Scientist: The target is a MoaD/ThiS family protein from a Dehalococcoidia bacterium: MLNAACVDSEGLVEKNVKVKLPLLLRKFAGGQEVVEVAGYDITECLGNLTAQFPGLRRWLFTKQGEVATYVRLFINRRQASVDAELKDGDELLILIAVSGG

The starting nanobody is: QVKLEESGGGSVQTGGSLRLTCAASGRTDSIQVMGWFRQAPGKEREFVSGITILFGRTGYADSVKGRFTISRDNAKNTVDLQMNSLKPEDTAIYYCAALVQVTEGGETRPERYWGQGTQVTVSS

A model of the two together, with the target as the first chain:
């Protein structure tokens, strides 16, 4: 019997993504370095992440709901925009830029 | 935990309509996606339609596009599947499914939960 996972490529359109959090933010996610979340693109992935862990929202989003400019996002070590599509098993690295460094 | 209960199944003739409802209860704030799968006799369970909770993005299997419409009601924690222009090929057990964020052993990941299913029968 085949696993229903093959239906996810087009119909369900959600990907299982590993989000790596910078040390500063881990306390808002139960101390976790990596949180697996579902999402079609980075925007949805961050939305799902912050819905589960609300303390992250103020660090990741502006009051207008946009990703804050000091947030750097990488998919599999390549910098990515919030509209980038995700593949199942992708690693999304979130970094907080610190000036002067 | 999350509990899913389907309703609205039954029998109709070709060309008819049915509306399925899935009600979610429990830790509903952990639900990321809700949707429907179906399984006909002798076939594998297949995706029918889904909707994301935060942004309302919908998806449909090609076989039902234009005939089925998925919608959600935030206040009731329900998802409906309006099924129009039904064909005998739509006969199946329809299962509500949810993608739920679960924390186990200090690790958080999405997991899929299922309802018990509701029978839809479309006669010639």
């Amino acid at each position: 019997m085949l696993n229903a996972a093959c239906v996810d490529s087009e119909g369900l359109v959600e990907k299982n993504v590993k989000v790596k959090l910078p040390l500063l933010l881990r306390k808002f996610a139960g101390g976790q370095e990596v949180v697996e979340v579902a999402g079609y693109d980075i925007t949805e992935c961050l939305g799902n992440l912050t819905a589960q862990f609300p303390g992250l929202r103020r660090w990741l989003f502006t009051k207008q709901g946009e990703v804050a400019t000091y947030v750097r996002l990488f998919i599999n070590r390549r910098q990515a925009s919030v509209d980038a599509e995700l593949k199942d098993g992708d690693e999304l690295l979130i970094l907080i830029a610190v000036s002067g460094g | 935990q999350v509990k899913l209960e389907e309703s609205g199944g039954g029998s109709v003739q070709t060309g008819g309509s049915l509306r399925l409802t899935c009600a979610a209860s429990g830790r509903t704030d952990s639900i990321q996606v809700m949707g429907w799968f179906r399984q006909a006799p002798g076939k594998e369970r297949e995706f029918v339609s889904g909707i994301t909770i935060l942004f309302g993005r919908t998806g449909y299997a090609d076989s039902v596009k234009g005939r089925f419409t998925i919608s959600r009601d935030n206040a009731k924690n329900t998802v409906d599947l309006q099924m129009n222009s039904l064909k005998p090929e739509d006969t199946a057990i329809y299962y509500c499914a949810a993608l739920v964020q679960v924390t186990e052993g200090g690790e958080t990941r999405p997991e899929r939960y299922w309802g018990q299913g509701t029978q839809v029968t479309v006669s010639s």

Where does it sit?

Colleague: Against the target's loop around Val7 and Glu14, its strands at Asn16 and Val35 to Ala38, and its helix around Glu44. Numbering is sequential along each chain, not by antibody convention. Structures and binding changes are all computed, with no measurement to confirm them. Each step mutates the incumbent, the best design so far.

Scientist: Take T108E, R109T and P110M in CDR3. Binder Thr108 hydrogen-bonds to target Gln32 and Glu36, Arg109 touches Glu36, and Pro110 contacts Asn16, Glu36 and Val37. Gain, loss, or wash?

Colleague: A predicted loss, with no reliable placement on the target. Losing threonine's side-chain hydrogen bond may contribute.

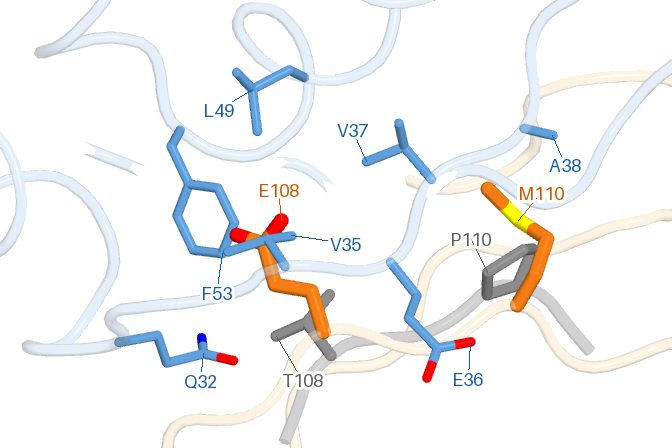
P110M and T108E overlaid on the earlier pose near target Gln32 and Glu36, with old side chains gray, new ones orange and target residues blue. Each close-up shows one of several predicted models, with close polar atoms joined by dashes; some don't hold up in repeat predictions, and the text doesn't count them.

Scientist: What's the verdict on F55Y with P110L? Binder Phe55, in CDR2, rests on target Thr43, and Pro110 on those strands.

Colleague: Favorable: stronger predicted binding, making this the incumbent. The pose shifts and Tyr55 meets target Glu44. Leu110 contacts target Asn16 and Ala38 and hydrogen-bonds to Glu36 through its backbone. Proline lacks a backbone NH, so supplying one plausibly helps.

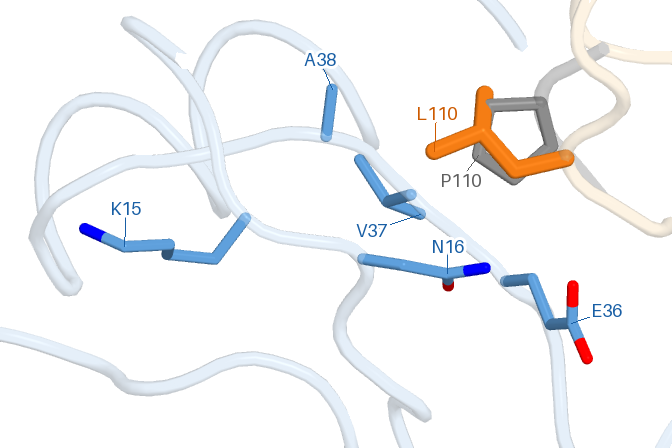
P110L near target Asn16, Glu36 and Ala38.

Scientist: Do Y55F and G59I make the binder less effective? Its Tyr55 contacts target Glu44, and Gly59 grazes Val13.

Colleague: Yes, far less, as predicted. Yet Phe55 contacts target Thr43, Glu44 and Gly47, while Ile59 grazes Val13 and Glu14. These contacts don't explain the drop.

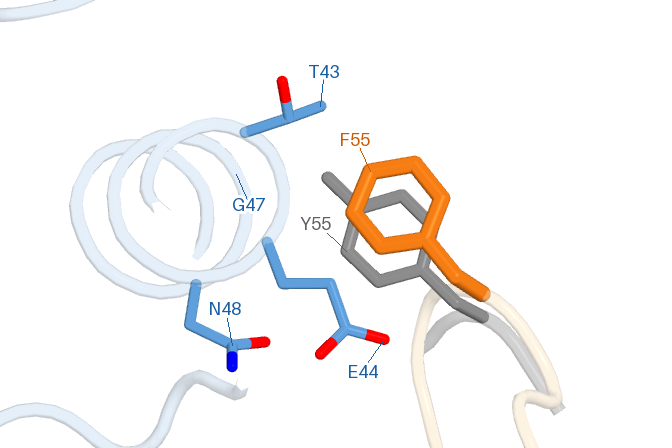
Y55F near target Thr43, Glu44 and Gly47.

Scientist: Quick check on V33A with E107R. Binder Val33, in CDR1, leans on target Glu14, and Glu107 brushes target Gln32. Gain, loss, or wash?

Colleague: A predicted gain, and both carry forward. Ala33 and Arg107 only skim those partners, but binder Phe37 and Leu99 reach target Gly11 and Leu12. Perhaps alanine lets that loop settle closer.

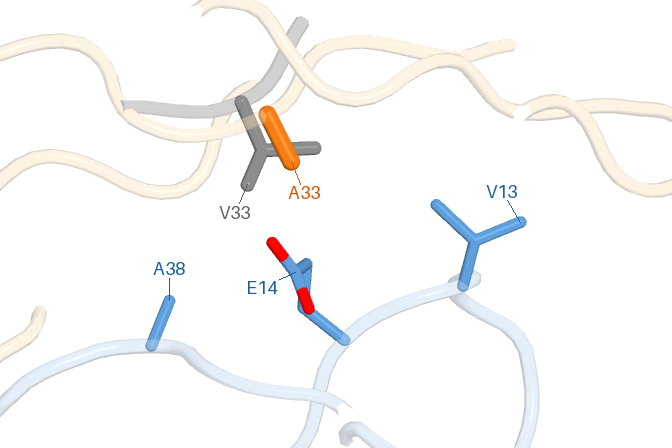
V33A near target Val13, Glu14 and Ala38.

Scientist: Your verdict on G50W and G106N? These binder glycines lightly touch target Val13 and Gln32, respectively.

Colleague: Unfavorable: weaker predicted binding. Trp50 covers target Val13 and Glu14, but the pose shifts, and framework Phe37 and Phe47 lose contacts at target Gly11 and Leu12. The bulky ring may push that loop away.

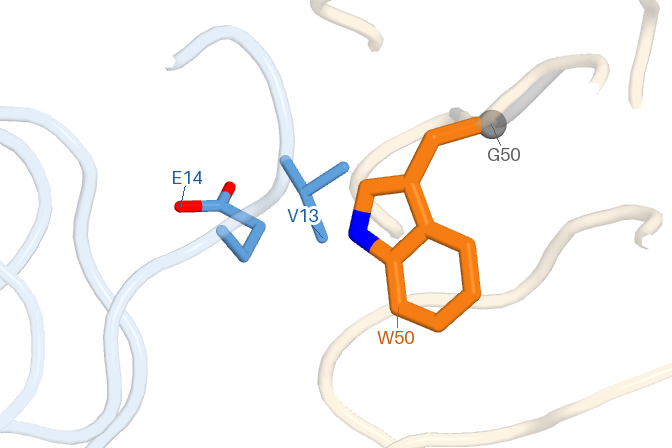
G50W near target Val13 and Glu14.

Scientist: Do S30H, T108I and L110I weaken it? Binder Ser30 grazes target Gln52, while Thr108 and Leu110 both bond to Glu36.

Colleague: Yes, greatly in the prediction, and no dependable pose emerges. Isoleucine keeps threonine's branching but lacks its hydroxyl, which might matter at 108.

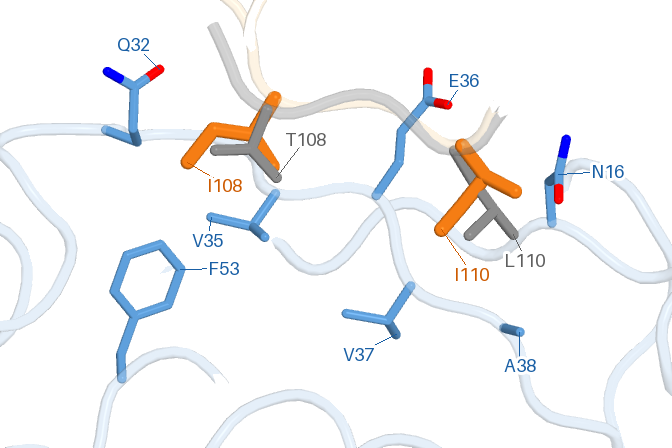
T108I and L110I near target Gln32, Val35 and Glu36.

Scientist: G59T with L110E: gain, loss, or wash? Binder Gly59 skims target Val13, and Leu110 contacts Asn16 and Ala38.

Colleague: A large predicted loss, without a trustworthy pose. Glutamate could be repelled by target Glu14 and Glu36, though both replacements of Gly59 also come in much weaker designs.

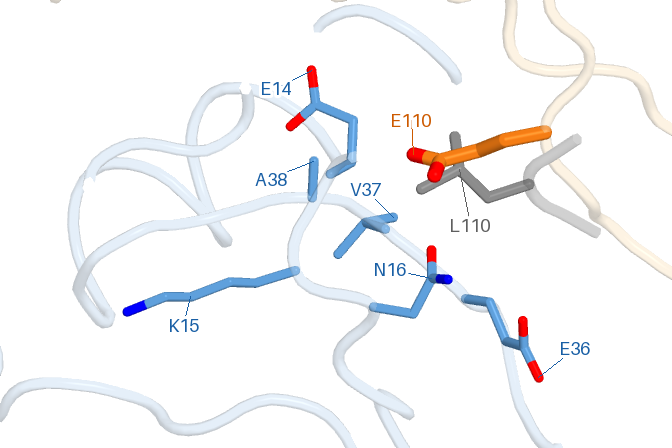
L110E near target Glu14, Asn16 and Glu36.

Scientist: And the verdict on G106P with L110N? Binder Gly106 brushes target Gln32, and Leu110 lies against Asn16 and Ala38.

Colleague: Unfavorable: much weaker predicted binding. Asn110 hydrogen-bonds to target Asn16 and keeps the Glu36 bond, but loses Ala38. Polar contact may not replace leucine's packing, or proline may strain CDR3.

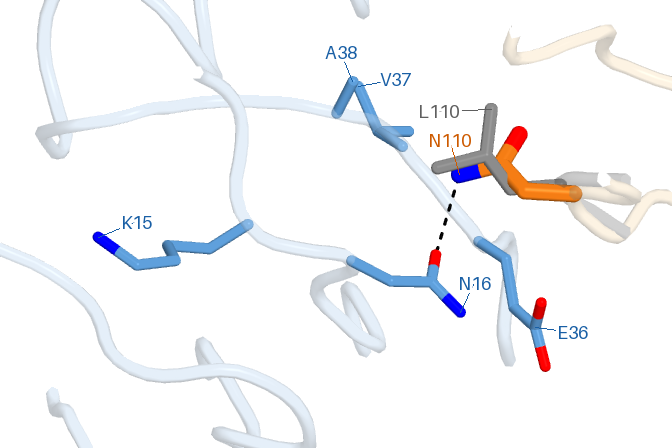
L110N near target Asn16, Glu36 and Ala38.

Scientist: Do L54I, L99N and L110G make it less effective? Binder Leu54 touches target Gly47, Leu99 touches Leu12 and Glu14, and Leu110 touches Asn16 and Ala38.

Colleague: Yes, far less by prediction, and its placement is uncertain. Stripping two hydrophobic side chains from CDR3 probably costs packing.

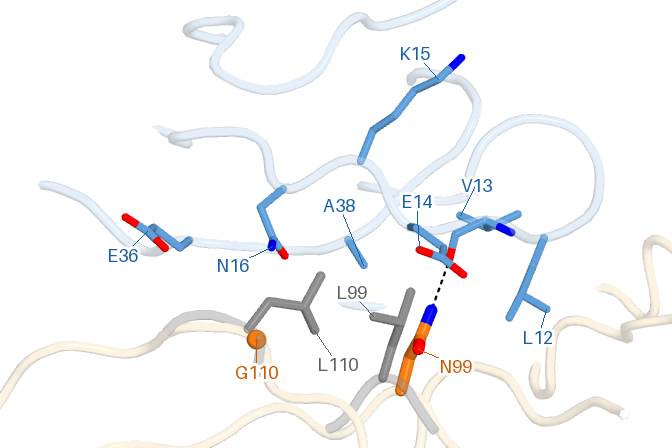
L110G and L99N near target Leu12, Glu14 and Asn16.

Scientist: Quick check on G106N, R109A and L110F. Binder Gly106 grazes target Gln32, while Arg109 and Leu110 meet Glu36. Which way?

Colleague: A large predicted loss, with no convincing pose. Phenylalanine may be too bulky, and alanine removes a positive charge near target Glu36.

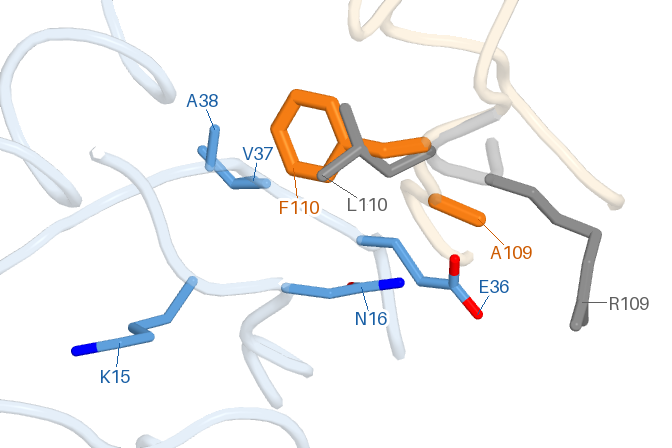
L110F and R109A overlaid on the earlier pose near target Asn16 and Glu36.

Scientist: What's the verdict on Q32N, T52S and R112K? The binder's Gln32 contacts target Ala38 and Asn48, Thr52 touches Glu14, and Arg112 meets Asp8 and Leu12.

Colleague: Favorable: stronger predicted binding, and a new incumbent. Asn32 keeps both partners, Ser52 hydrogen-bonds to target Glu14, and Lys112 makes no lasting contact. Binder Ser30 and Tyr55 gain hydrogen bonds to target Gln52 and Thr43's backbone. Smaller side chains may allow a closer fit, though no mutation is isolated.

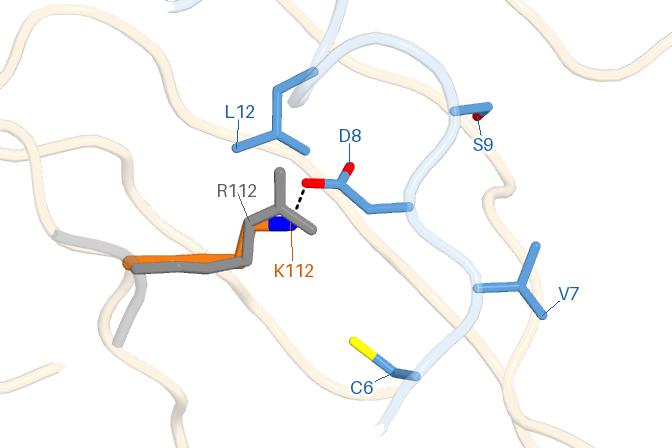
R112K near target Asp8 and Leu12.

Scientist: Do R27I, S30T and L110Y weaken it? Binder Arg27 skims target Gln52, Ser30 bonds to it, and Leu110 contacts Asn16, Val37 and Ala38.

Colleague: Yes, predicted binding falls sharply, and the pose is unresolved. As with phenylalanine, a ring at 110 may not fit.

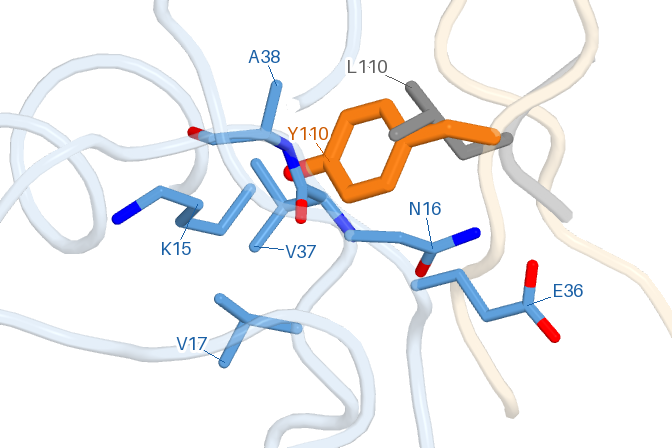
L110Y overlaid on the earlier pose near target Asn16, Val37 and Ala38.

Scientist: S30P, L54E and L110V: gain, loss, or wash? Binder Ser30 bonds to target Gln52, Leu54 touches Gly47, and Leu110 spans Asn16 to Ala38.

Colleague: A large predicted loss. Pro30 touches target Gln52 without the hydrogen bond, Glu54 only grazes Asn48, and Val110 misses Ala38. Binder Tyr55 also loses its Thr43 bond. These losses probably add up.

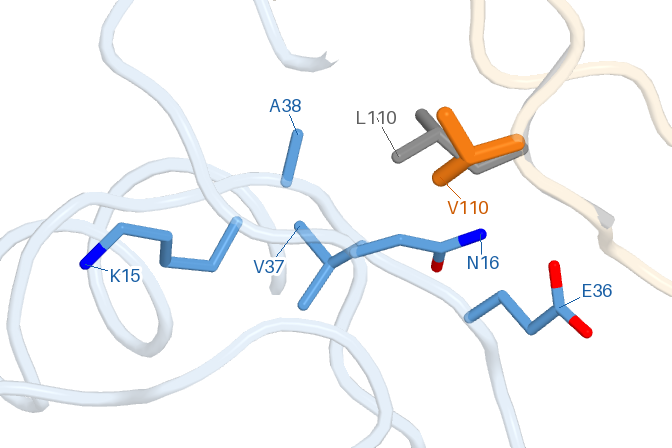
L110V near target Asn16, Glu36 and Val37.

Scientist: Your verdict on D29I with R107S? Binder Asp29 brushes target Gln52, and Arg107 brushes target Gln32.

Colleague: Indifferent: no real predicted change, so the incumbent stays. Both replacements remain peripheral, which likely explains the tolerance.

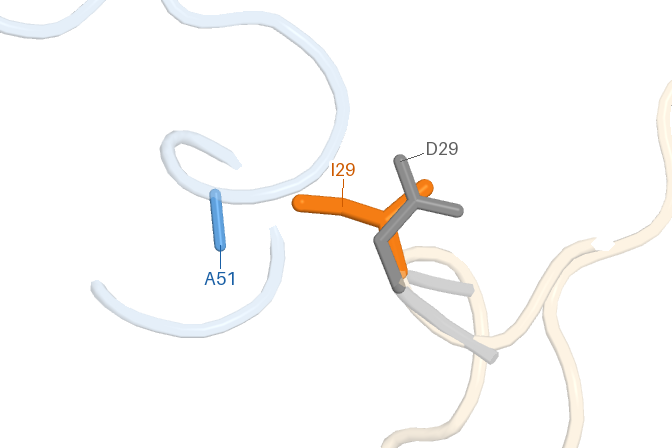
D29I near target Ala51.

Scientist: Do R57M, T108L and R109N make it less effective? Binder Arg57 salt-bridges target Glu44, Thr108 bonds to Gln32 and Glu36, and Arg109 touches Glu36.

Colleague: Yes, far less in the model, which settles on no pose. Removing a hydroxyl and two positive charges from an interface with target glutamates is a plausible cause.

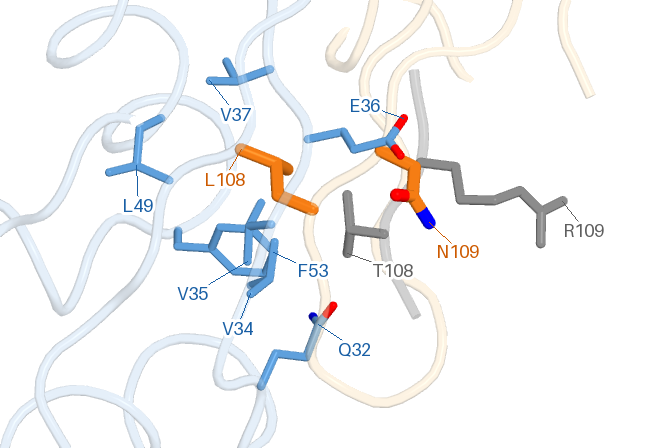
T108L and R109N overlaid on the earlier pose near target Gln32, Val35 and Glu36.

Scientist: Quick check on A33V with L54R. Binder Ala33 rests on target Glu14, and Leu54 on Gly47. Gain, loss, or wash?

Colleague: A predicted loss. Both contacts persist, and Arg54 adds a hydrogen bond to target Asn48, so contacts offer no explanation. It does fit the earlier hint that 33 prefers alanine.

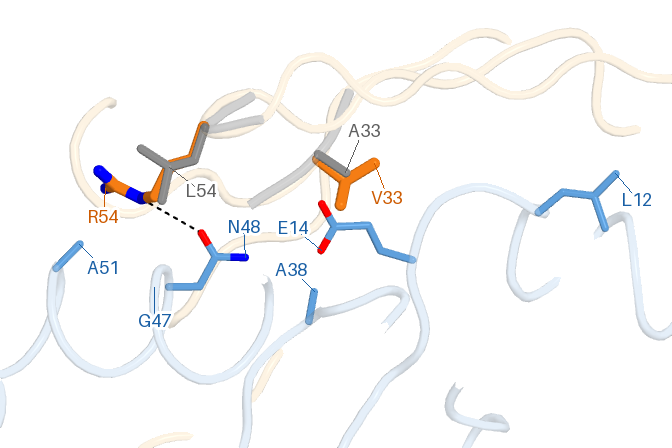
L54R and A33V near target Glu14, Gly47 and Asn48.

Scientist: What's the verdict on A33L, L99M and L110I? Binder Ala33 touches target Glu14, Leu99 touches Gly11, and Leu110 touches Asn16, Val37 and Ala38.

Colleague: Unfavorable: much weaker predicted binding. Ile110 keeps those partners, while Leu33 and Met99 both reach target Ala38. Crowding there is possible, but the contacts don't establish it.

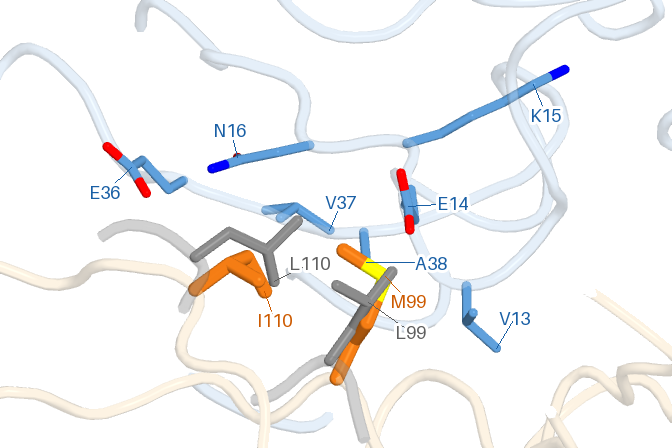
L110I and L99M near target Glu14, Asn16 and Ala38.

Scientist: Which design is best overall?

Colleague: The one carrying Q32N, V33A, T52S, F55Y, E107R, P110L and R112K. It is predicted to bind far better than the start, with a confidently modelled interface: QVKLEESGGGSVQTGGSLRLTCAASGRTDSINAMGWFRQAPGKEREFVSGISILYGRTGYADSVKGRFTISRDNAKNTVDLQMNSLKPEDTAIYYCAALVQVTEGGRTRLEKYWGQGTQVTVSS

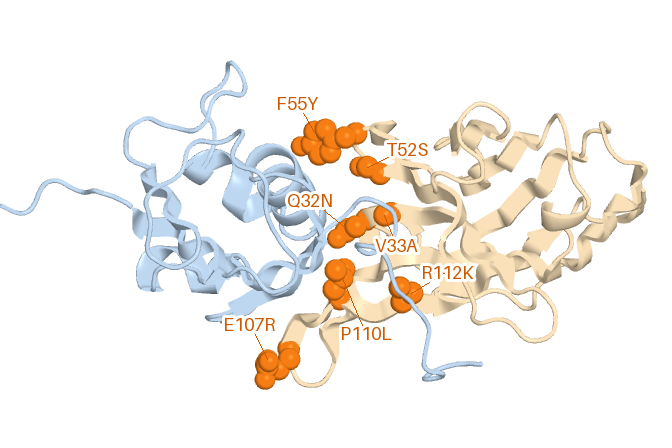
The final complex, target pale blue and binder pale orange, with side chains that differ from the start as orange spheres.

Scientist: So what does this target want?

Colleague: The predictions favor a CDR3 hydrogen-bonded along the target's Glu36 strand through binder Gln101, Thr108 and Leu110. Threonine's hydroxyl appears useful at 108, as does leucine's medium-sized hydrophobic chain at 110. Every replacement of either comes in a weaker design, though always alongside other mutations.

They also favor binder Arg57 against target Glu44, Arg109 near Glu36, Leu54 and Tyr55 on the helix, and short polar Ser30, Asn32 and Ser52 for hydrogen bonds. Framework Phe37 and Phe47 cover target Leu12. Binder positions 29 and 107 look tolerant. The predictions argue against bulk at binder positions 33, 50 and 59, and against rings or negative charge at 110.